# Contacts between a minibinder and an ArsR family regulator

The starting design was an 82-residue minibinder that rested against a largely helical patch of its target, an ArsR family transcriptional regulator from Actinomycetes. All structures and binding effects described here were computed rather than measured, and they may be mistaken.

Target sequence: MTTSPPGNGPGDLGDLGDLSGDELVRVLATLANPHRLRVVAALARERMYVSELARALGISRALLQVHLRKLEAAGLVTARVEVSQDGKAMKFYEVNRFAIELTPEAVEAAERTLTPPGDGPGGETKGSK

Starting binder sequence: QNYYENYTKEQLEKIKKEASKYLSKKGFTDFNFKDEHYVDDLYEFKSSIKKILKNPKYYEIDEDDYNKFKEVLEFLEKVLSQ

Backbone model:
């Protein structure tokens, strides 16, 4: 184990490593979308305004906002607001650091914290996948 | 497209006031209302929403996103038609 400076800053380390089963499912479902992977990849290089990001990805701002909302809800990105020198509020996004160890053993451990199943046909997941 | 030319100065000030407040409240803060031609950007956004709502499955939006975009579209149609 390597030593590092005291204290883990927010978002400095792979804070998603100890996900509950339900959290793991949410993160995986969120990342199972090529647009959202491209959003994460773009933000991994630098934080970006929404208009810049939409332009870089070649998608509409409306669609990008859908993807950013889902990523933010899963804890994978963070919106920041800065006020420019001329008083405008400017919103941009940055990626939160994460790392997921996905092995059969990790899945076994995560299964213990899944919400118990309802055995009937579940409600269809809305608009996912 | 150049929708800016269809509006008087008074109409543009009213639209600016209403749209900046509403869109900011809904989390859409990346509009530049200091640009004289901001209404063209609003029309582009409206057009994008219409396209998404016509094909929600293709764009992978869920019911919550659909309803939010429906509300925003209704607002944009109202504010841009005054």
């Amino acid at each position: 184990m390597t030593t590092s400076p005291p204290g883990n800053g927010p978002g400095d380390l792979g804070d998603l490593g100890d996900l509950s089963g339900d959290e793991l499912v949410r993160v995986l479902a969120t990342l199972a979308n090529p647009h959202r992977l491209r959003v994460v990849a773009a933000l991994a290089r630098e934080r970006m305004y929404v208009s810049e990001l939409a332009r870089a990805l070649g998608i509409s701002r409306a669609l990008l906002q859908v993807h950013l909302r889902k990523l933010e809800a899963a804890g994978l990105v963070t919106a920041r607001v800065e006020v420019s020198q001329d008083g405008k509020a400017m919103k941009f996004y940055e990626v939160n650091r994460f790392a997921i160890e996905l092995t059969p053993e990790a899945v076994e451990a995560a299964e213990r914290t899944l919400t118990p199943p309802g055995d009937g046909p579940g409600g269809e997941t809305k608009g996912s996948k | 497209q150049n929708y800016y030319e269809n509006y008087t100065k008074e109409q543009l000030e009213k639209i600016k006031k209403e749209a900046s407040k509403y869109l900011s409240k809904k989390g859409f803060t990346d509009f530049n209302f200091k640009d004289e031609h901001y209404v063209d950007d609003l029309y582009e956004f409206k057009s994008s929403i219409k396209k998404i709502l016509k094909n929600p499955k293709y764009y992978e939006i869920d019911e919550d996103d659909y309803n939010k975009f429906k509300e925003v579209l209704e607002f944009l149609e109202k504010v841009l038609s005054q």

At the centre, binder F45 and I52 from helix 2, Y59 from a loop and F69 from helix 3 covered the nonpolar target residues A62, L63 and V66. Charged pairs flanked this patch: binder D30 and D41 met target R61 on one side, while binder D62 and D65 met the target's R69 and K70 region on the other. Each design was made from the best one so far, called the template, and compared with it. Substituted positions always belong to the binder.

## Helix 2 over the nonpolar patch

The first design changed I to Y at position 52, where isoleucine lay against target A62 and L63. It ranked lower than the template. No reliable bound arrangement emerged, so it can only be inferred that tyrosine was too bulky for the site.

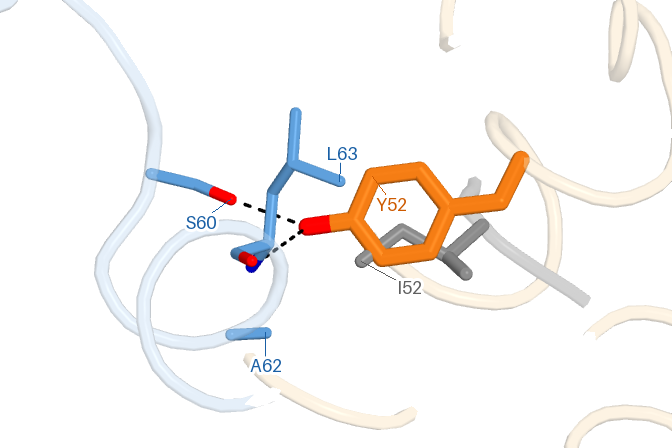
I to Y at position 52 is shown near target S60, A62 and L63, with the old side chain gray, the new one orange and target residues blue. Here and below, any dashes link polar atoms that lie close in one sampled model; some don't hold up in repeat predictions, and the text doesn't count them.

The next combined I to W at position 52 with D to H at position 62, replacing the same isoleucine and an aspartate that formed a salt bridge with target K70. The pair was predicted to be severely damaging, and again the binder could not be placed with confidence. Crowding at position 52 would fit both designs, although removing the acid may have contributed here.

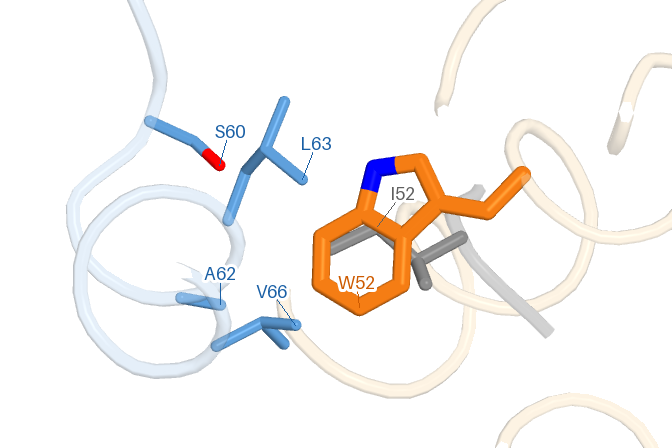
I to W at position 52 is shown with target S60, A62, L63 and V66.

## Helix 3 and the loop after helix 1

K to Y at position 68 replaced a helix 3 lysine that had no consistent contact with the target. This design came out ahead in the prediction and became the template. The tyrosine lay against target R69, plausibly because an aromatic ring offers arginine a flat surface, whereas lysine offers a like charge. Elsewhere, binder T29 gained contacts with target K88, M90 and K91, while binder N32, I52 and F69 let go of target K88, L63 and A62, respectively.

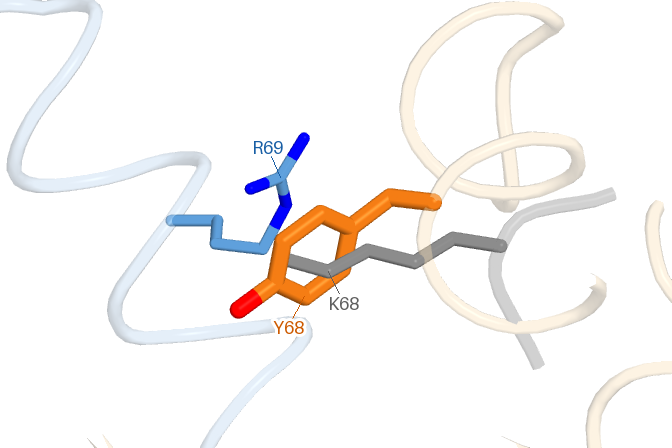
K to Y at position 68 is shown beside target R69.

In the loop, F to L at position 28 was paired with D to V at position 30. The phenylalanine had touched target Q65, and the aspartate had hydrogen-bonded to the backbone of target V50 and S51 and, through its own backbone, to target R61. The design was far inferior by the score. Leucine still reached Q65, but valine merely rested on V50, and binder T29 lost its recent contacts. The missing hydrogen bonds may have mattered, though the two substitutions were not separated.

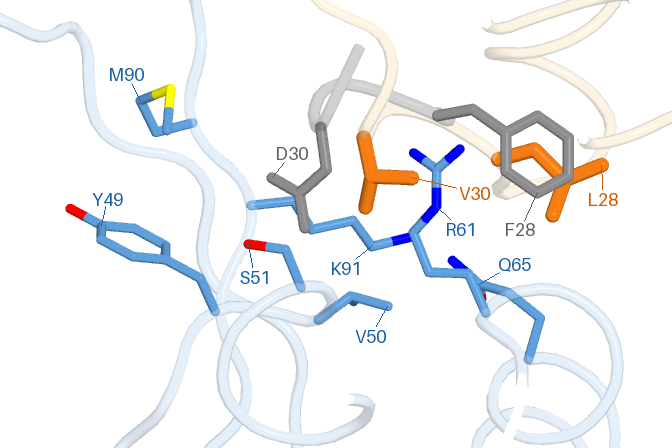
F to L at position 28 and D to V at position 30 are shown among target residues including V50, S51, R61 and Q65.

Further along, K to L at position 34 replaced a lysine that formed a salt bridge with target D86. The substitution was predicted to diminish binding. Leucine only grazed D86, and neighbouring loop contacts rearranged. The likely cost was the charge pair, which a hydrocarbon side chain cannot supply.

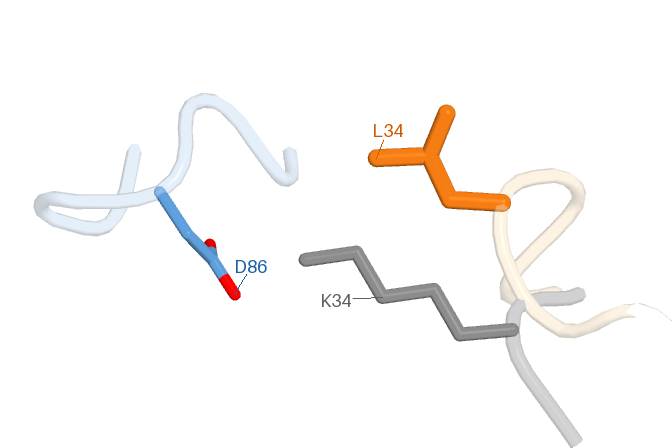
K to L at position 34 is shown beside target D86.

Back on helix 3, F to L at position 69 exchanged a ring that lay against target Q65, V66 and R69. The design ranked higher and was carried forward as the template. Leucine itself touched only V66, but binder D64 gained a salt bridge with target K70, binder D65 settled on V66, and binder I52 regained target L63. The smaller side chain may have allowed its neighbours to seat more closely.

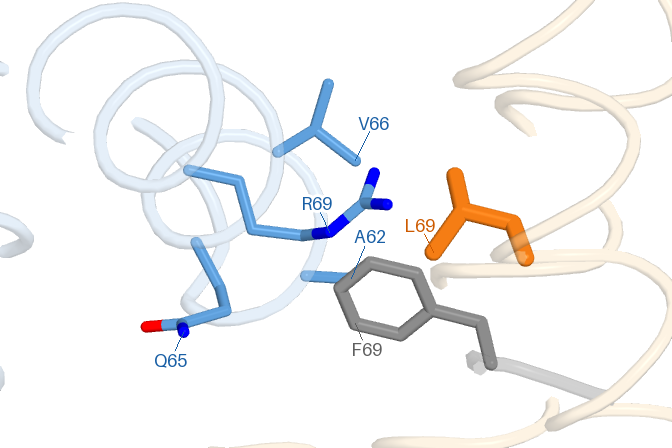
F to L at position 69 is shown with target A62, Q65, V66 and R69.

## The surface facing target R69 and K70

One design joined D to Y at position 65 with Y to L at position 68. The aspartate had touched target V66 and paired with target K70, while the tyrosine had covered target V66 and R69. It came out far behind in the prediction. The new binder Y65 reached V66 and R69, but L68 made no lasting contact, binder D64 lost its salt bridges, and binder L69 left V66. A ring at position 65 apparently could not make up for these combined losses.

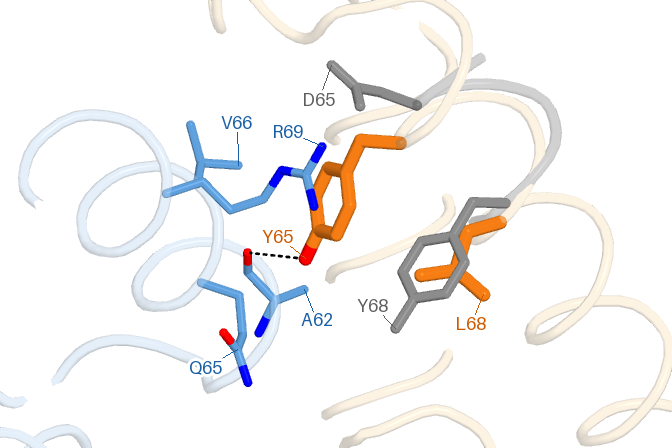
D to Y at position 65 and Y to L at position 68 are shown with target A62, Q65, V66 and R69, with the old binder overlaid on the new pose.

D to R at position 64 reversed the charge of a residue that bridged target R69 and K70. On its own, this was predicted to diminish binding sharply. The arginine found no stable partner, probably because attraction to these basic residues had become repulsion.

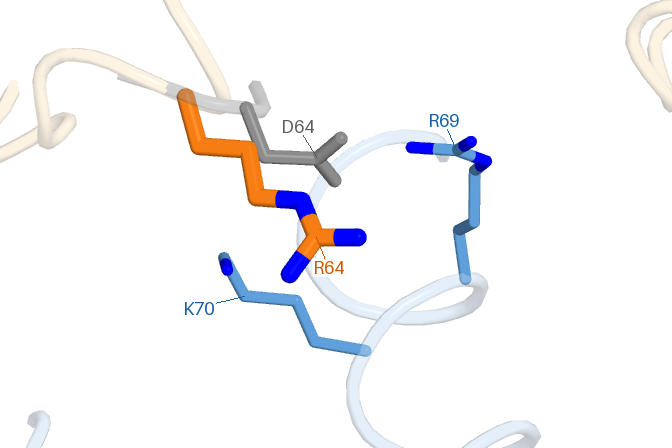
D to R at position 64 is shown with target R69 and K70.

Next, E to Y at position 60 accompanied D to Y at position 65. The glutamate had rested on target P34 and H35, with its backbone hydrogen-bonded to target N33, and the aspartate had engaged target V66 and K70. The design ranked far lower and gave no trustworthy pose whose contacts could explain why. Both designs carrying Y65 had fared badly, which suggested a need for the aspartate, although neither isolated it.

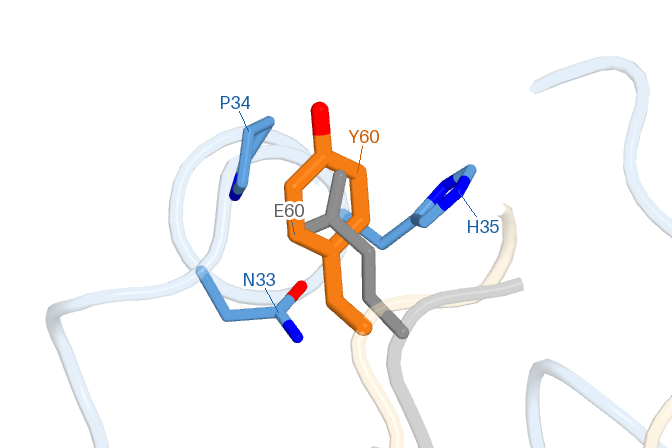
E to Y at position 60 is shown with target N33, P34 and H35.

D to H at position 64 again replaced the acid that paired with target R69 and K70. The result was inferior by the score, and histidine held no steady contact. Being mostly neutral, it probably forfeited the attraction without adding repulsion, which would explain a smaller penalty than arginine incurred.

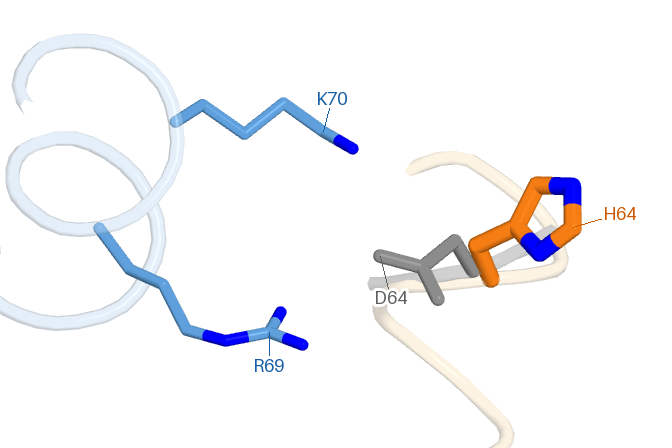
D to H at position 64 is shown with target R69 and K70.

Another design combined D to I at position 30 with D to Y at position 62. The former aspartate had touched target V50 and hydrogen-bonded through its backbone to target R61, and the latter had paired with target K70. Together the substitutions were predicted to be highly damaging. Isoleucine leaned on R61, tyrosine had no settled contact, and binder D64 lost its bridge to target R69. Poorer charge matching was a plausible cause, but each position's share was unresolved.

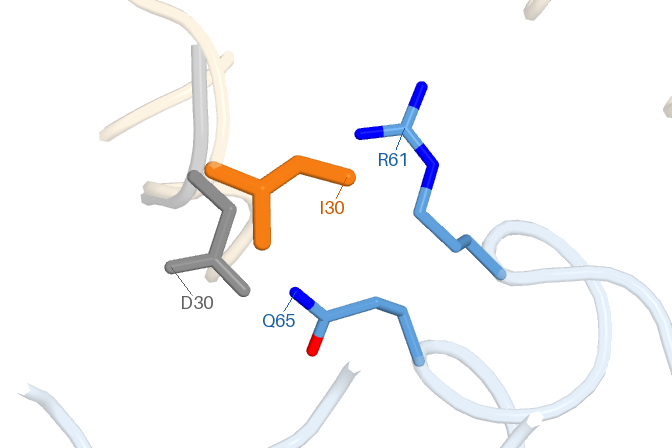
D to I at position 30 is shown with target R61 and Q65, with the old binder overlaid on the new pose.

K to Y at position 26 came with D to A at position 62. The lysine, in helix 1, had only brushed target Q65, whereas the aspartate had bridged to target K70. This design came out behind in the prediction. Neither new residue engaged the target consistently, and binder D64 again parted from target R69. That shared loss hinted that D62 helped hold the acidic stretch in place.

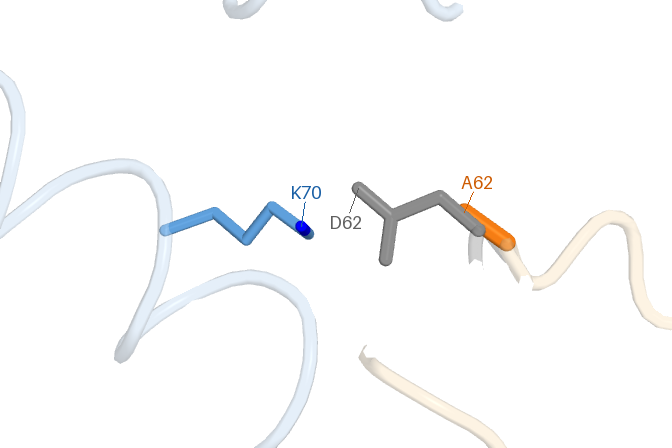
D to A at position 62 is shown beside target K70.

Y to D at position 68 put an acid in place of the ring covering target V66 and R69. The design ranked much lower. The aspartate did form a salt bridge with R69, but binder D64 lost its bridges to R69 and K70, and binder K26 and F28 picked up contacts with R69. The position seemed to need a broad packing surface more than a charge, and the added acid may have competed with D64.

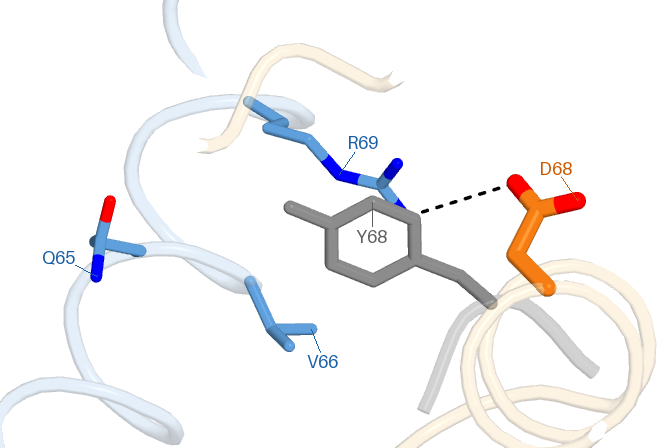
Y to D at position 68 is shown with target Q65, V66 and R69.

E to M at position 60 was then combined with Y to W at position 68. The glutamate had contacted target N33, P34 and H35, and the tyrosine target V66 and R69. The pair was predicted to be advantageous, and this design became the template. Methionine kept the glutamate's contacts and added packing against N33, while tryptophan extended the ring's reach to target Q65. Broader packing was the likely benefit, though neither substitution could be credited alone.

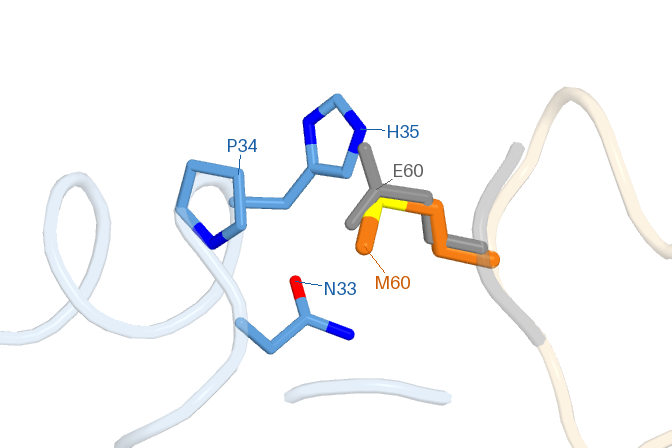
E to M at position 60 is shown with target N33, P34 and H35.

## The surroundings of target R61

D to R at position 30 was made alongside Y to Q at position 59. In this template the aspartate touched target V50 and paired with target R61, and the tyrosine lay on target L63. The design was markedly inferior by the score. The new arginine sat close to the like charge of R61, glutamine still touched L63, and binder W68 lost target Q65. Either repulsion in this pose or poorer nonpolar cover of L63 could have contributed.

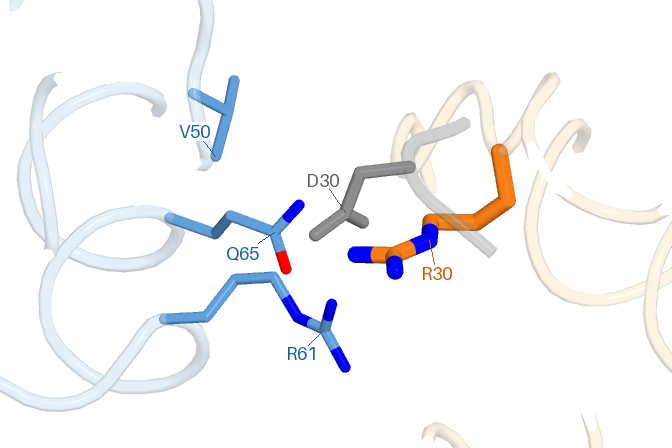
D to R at position 30 is shown with target V50, R61 and Q65.

F to Q at position 45 replaced a helix 2 ring that rested on target R61 and A62. It was predicted to be tolerated, ranking about level, and the template was retained. Glutamine kept contact with R61, although binder D30 lost its salt bridge there. Binder F28 reached A62 and the loop gained hydrogen bonds to target Q65 and S51, which may have compensated.

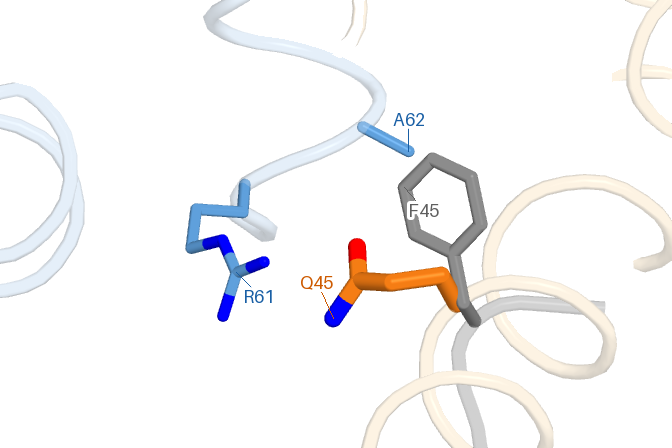
F to Q at position 45 is shown with target R61 and A62.

D to R at position 30 was also paired with F to H at position 31. The aspartate had engaged target V50 and R61, while the phenylalanine had scarcely reached R61. The ranking was essentially unchanged, and the template stayed. This time arginine made no persistent target contact, and histidine lay against target M90. The loop could apparently accommodate an arginine that stayed clear of R61, so D30 was not indispensable.

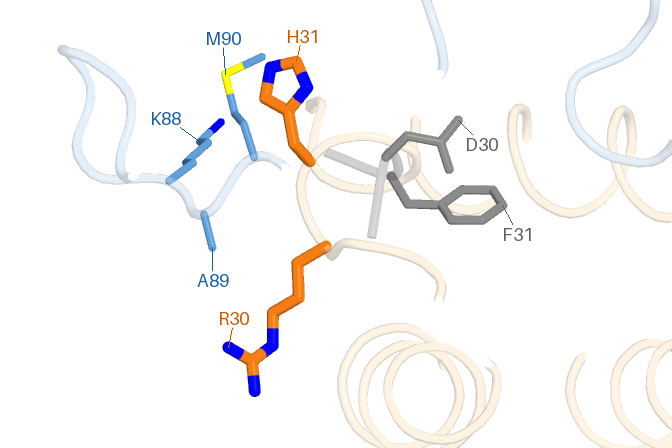
D to R at position 30 and F to H at position 31 are shown with target K88, A89 and M90, with the old binder overlaid on the new pose.

## The interface as a whole

The best design overall differed from the start by E to M at position 60, K to W at position 68 and F to L at position 69. It ranked far higher than the starting design, and its interface was modelled with confidence.

Final binder sequence: QNYYENYTKEQLEKIKKEASKYLSKKGFTDFNFKDEHYVDDLYEFKSSIKKILKNPKYYMIDEDDYNWLKEVLEFLEKVLSQ

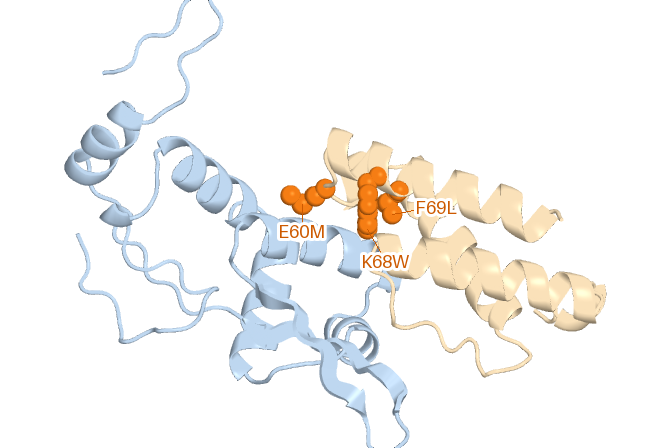
The whole final complex is shown with the target pale blue, the binder pale orange and the side chains that differ from the start as orange spheres.

The predictions favored a binder that met target R69 and K70 with both acids and an aromatic ring. Aspartate at position 64 had the clearest support, while the case for aspartates at 62 and 65 rested on paired substitutions. Position 68 did best with tyrosine or tryptophan. Over target A62, L63 and V66, the preference was for medium aliphatic side chains, isoleucine at 52 and leucine at 69. Methionine at 60 suited target N33, P34 and H35, at least alongside binder W68, and lysine was preferred to leucine at 34.

The predictions disfavored large rings at position 52, an acid at 68 and removal of the acids facing target K70. Position 45 accepted glutamine, and the outcome at position 30 varied with the accompanying substitution. Binder F28 and Y59 were replaced only in pairs that ranked far lower, so keeping those rings remained the cautious choice.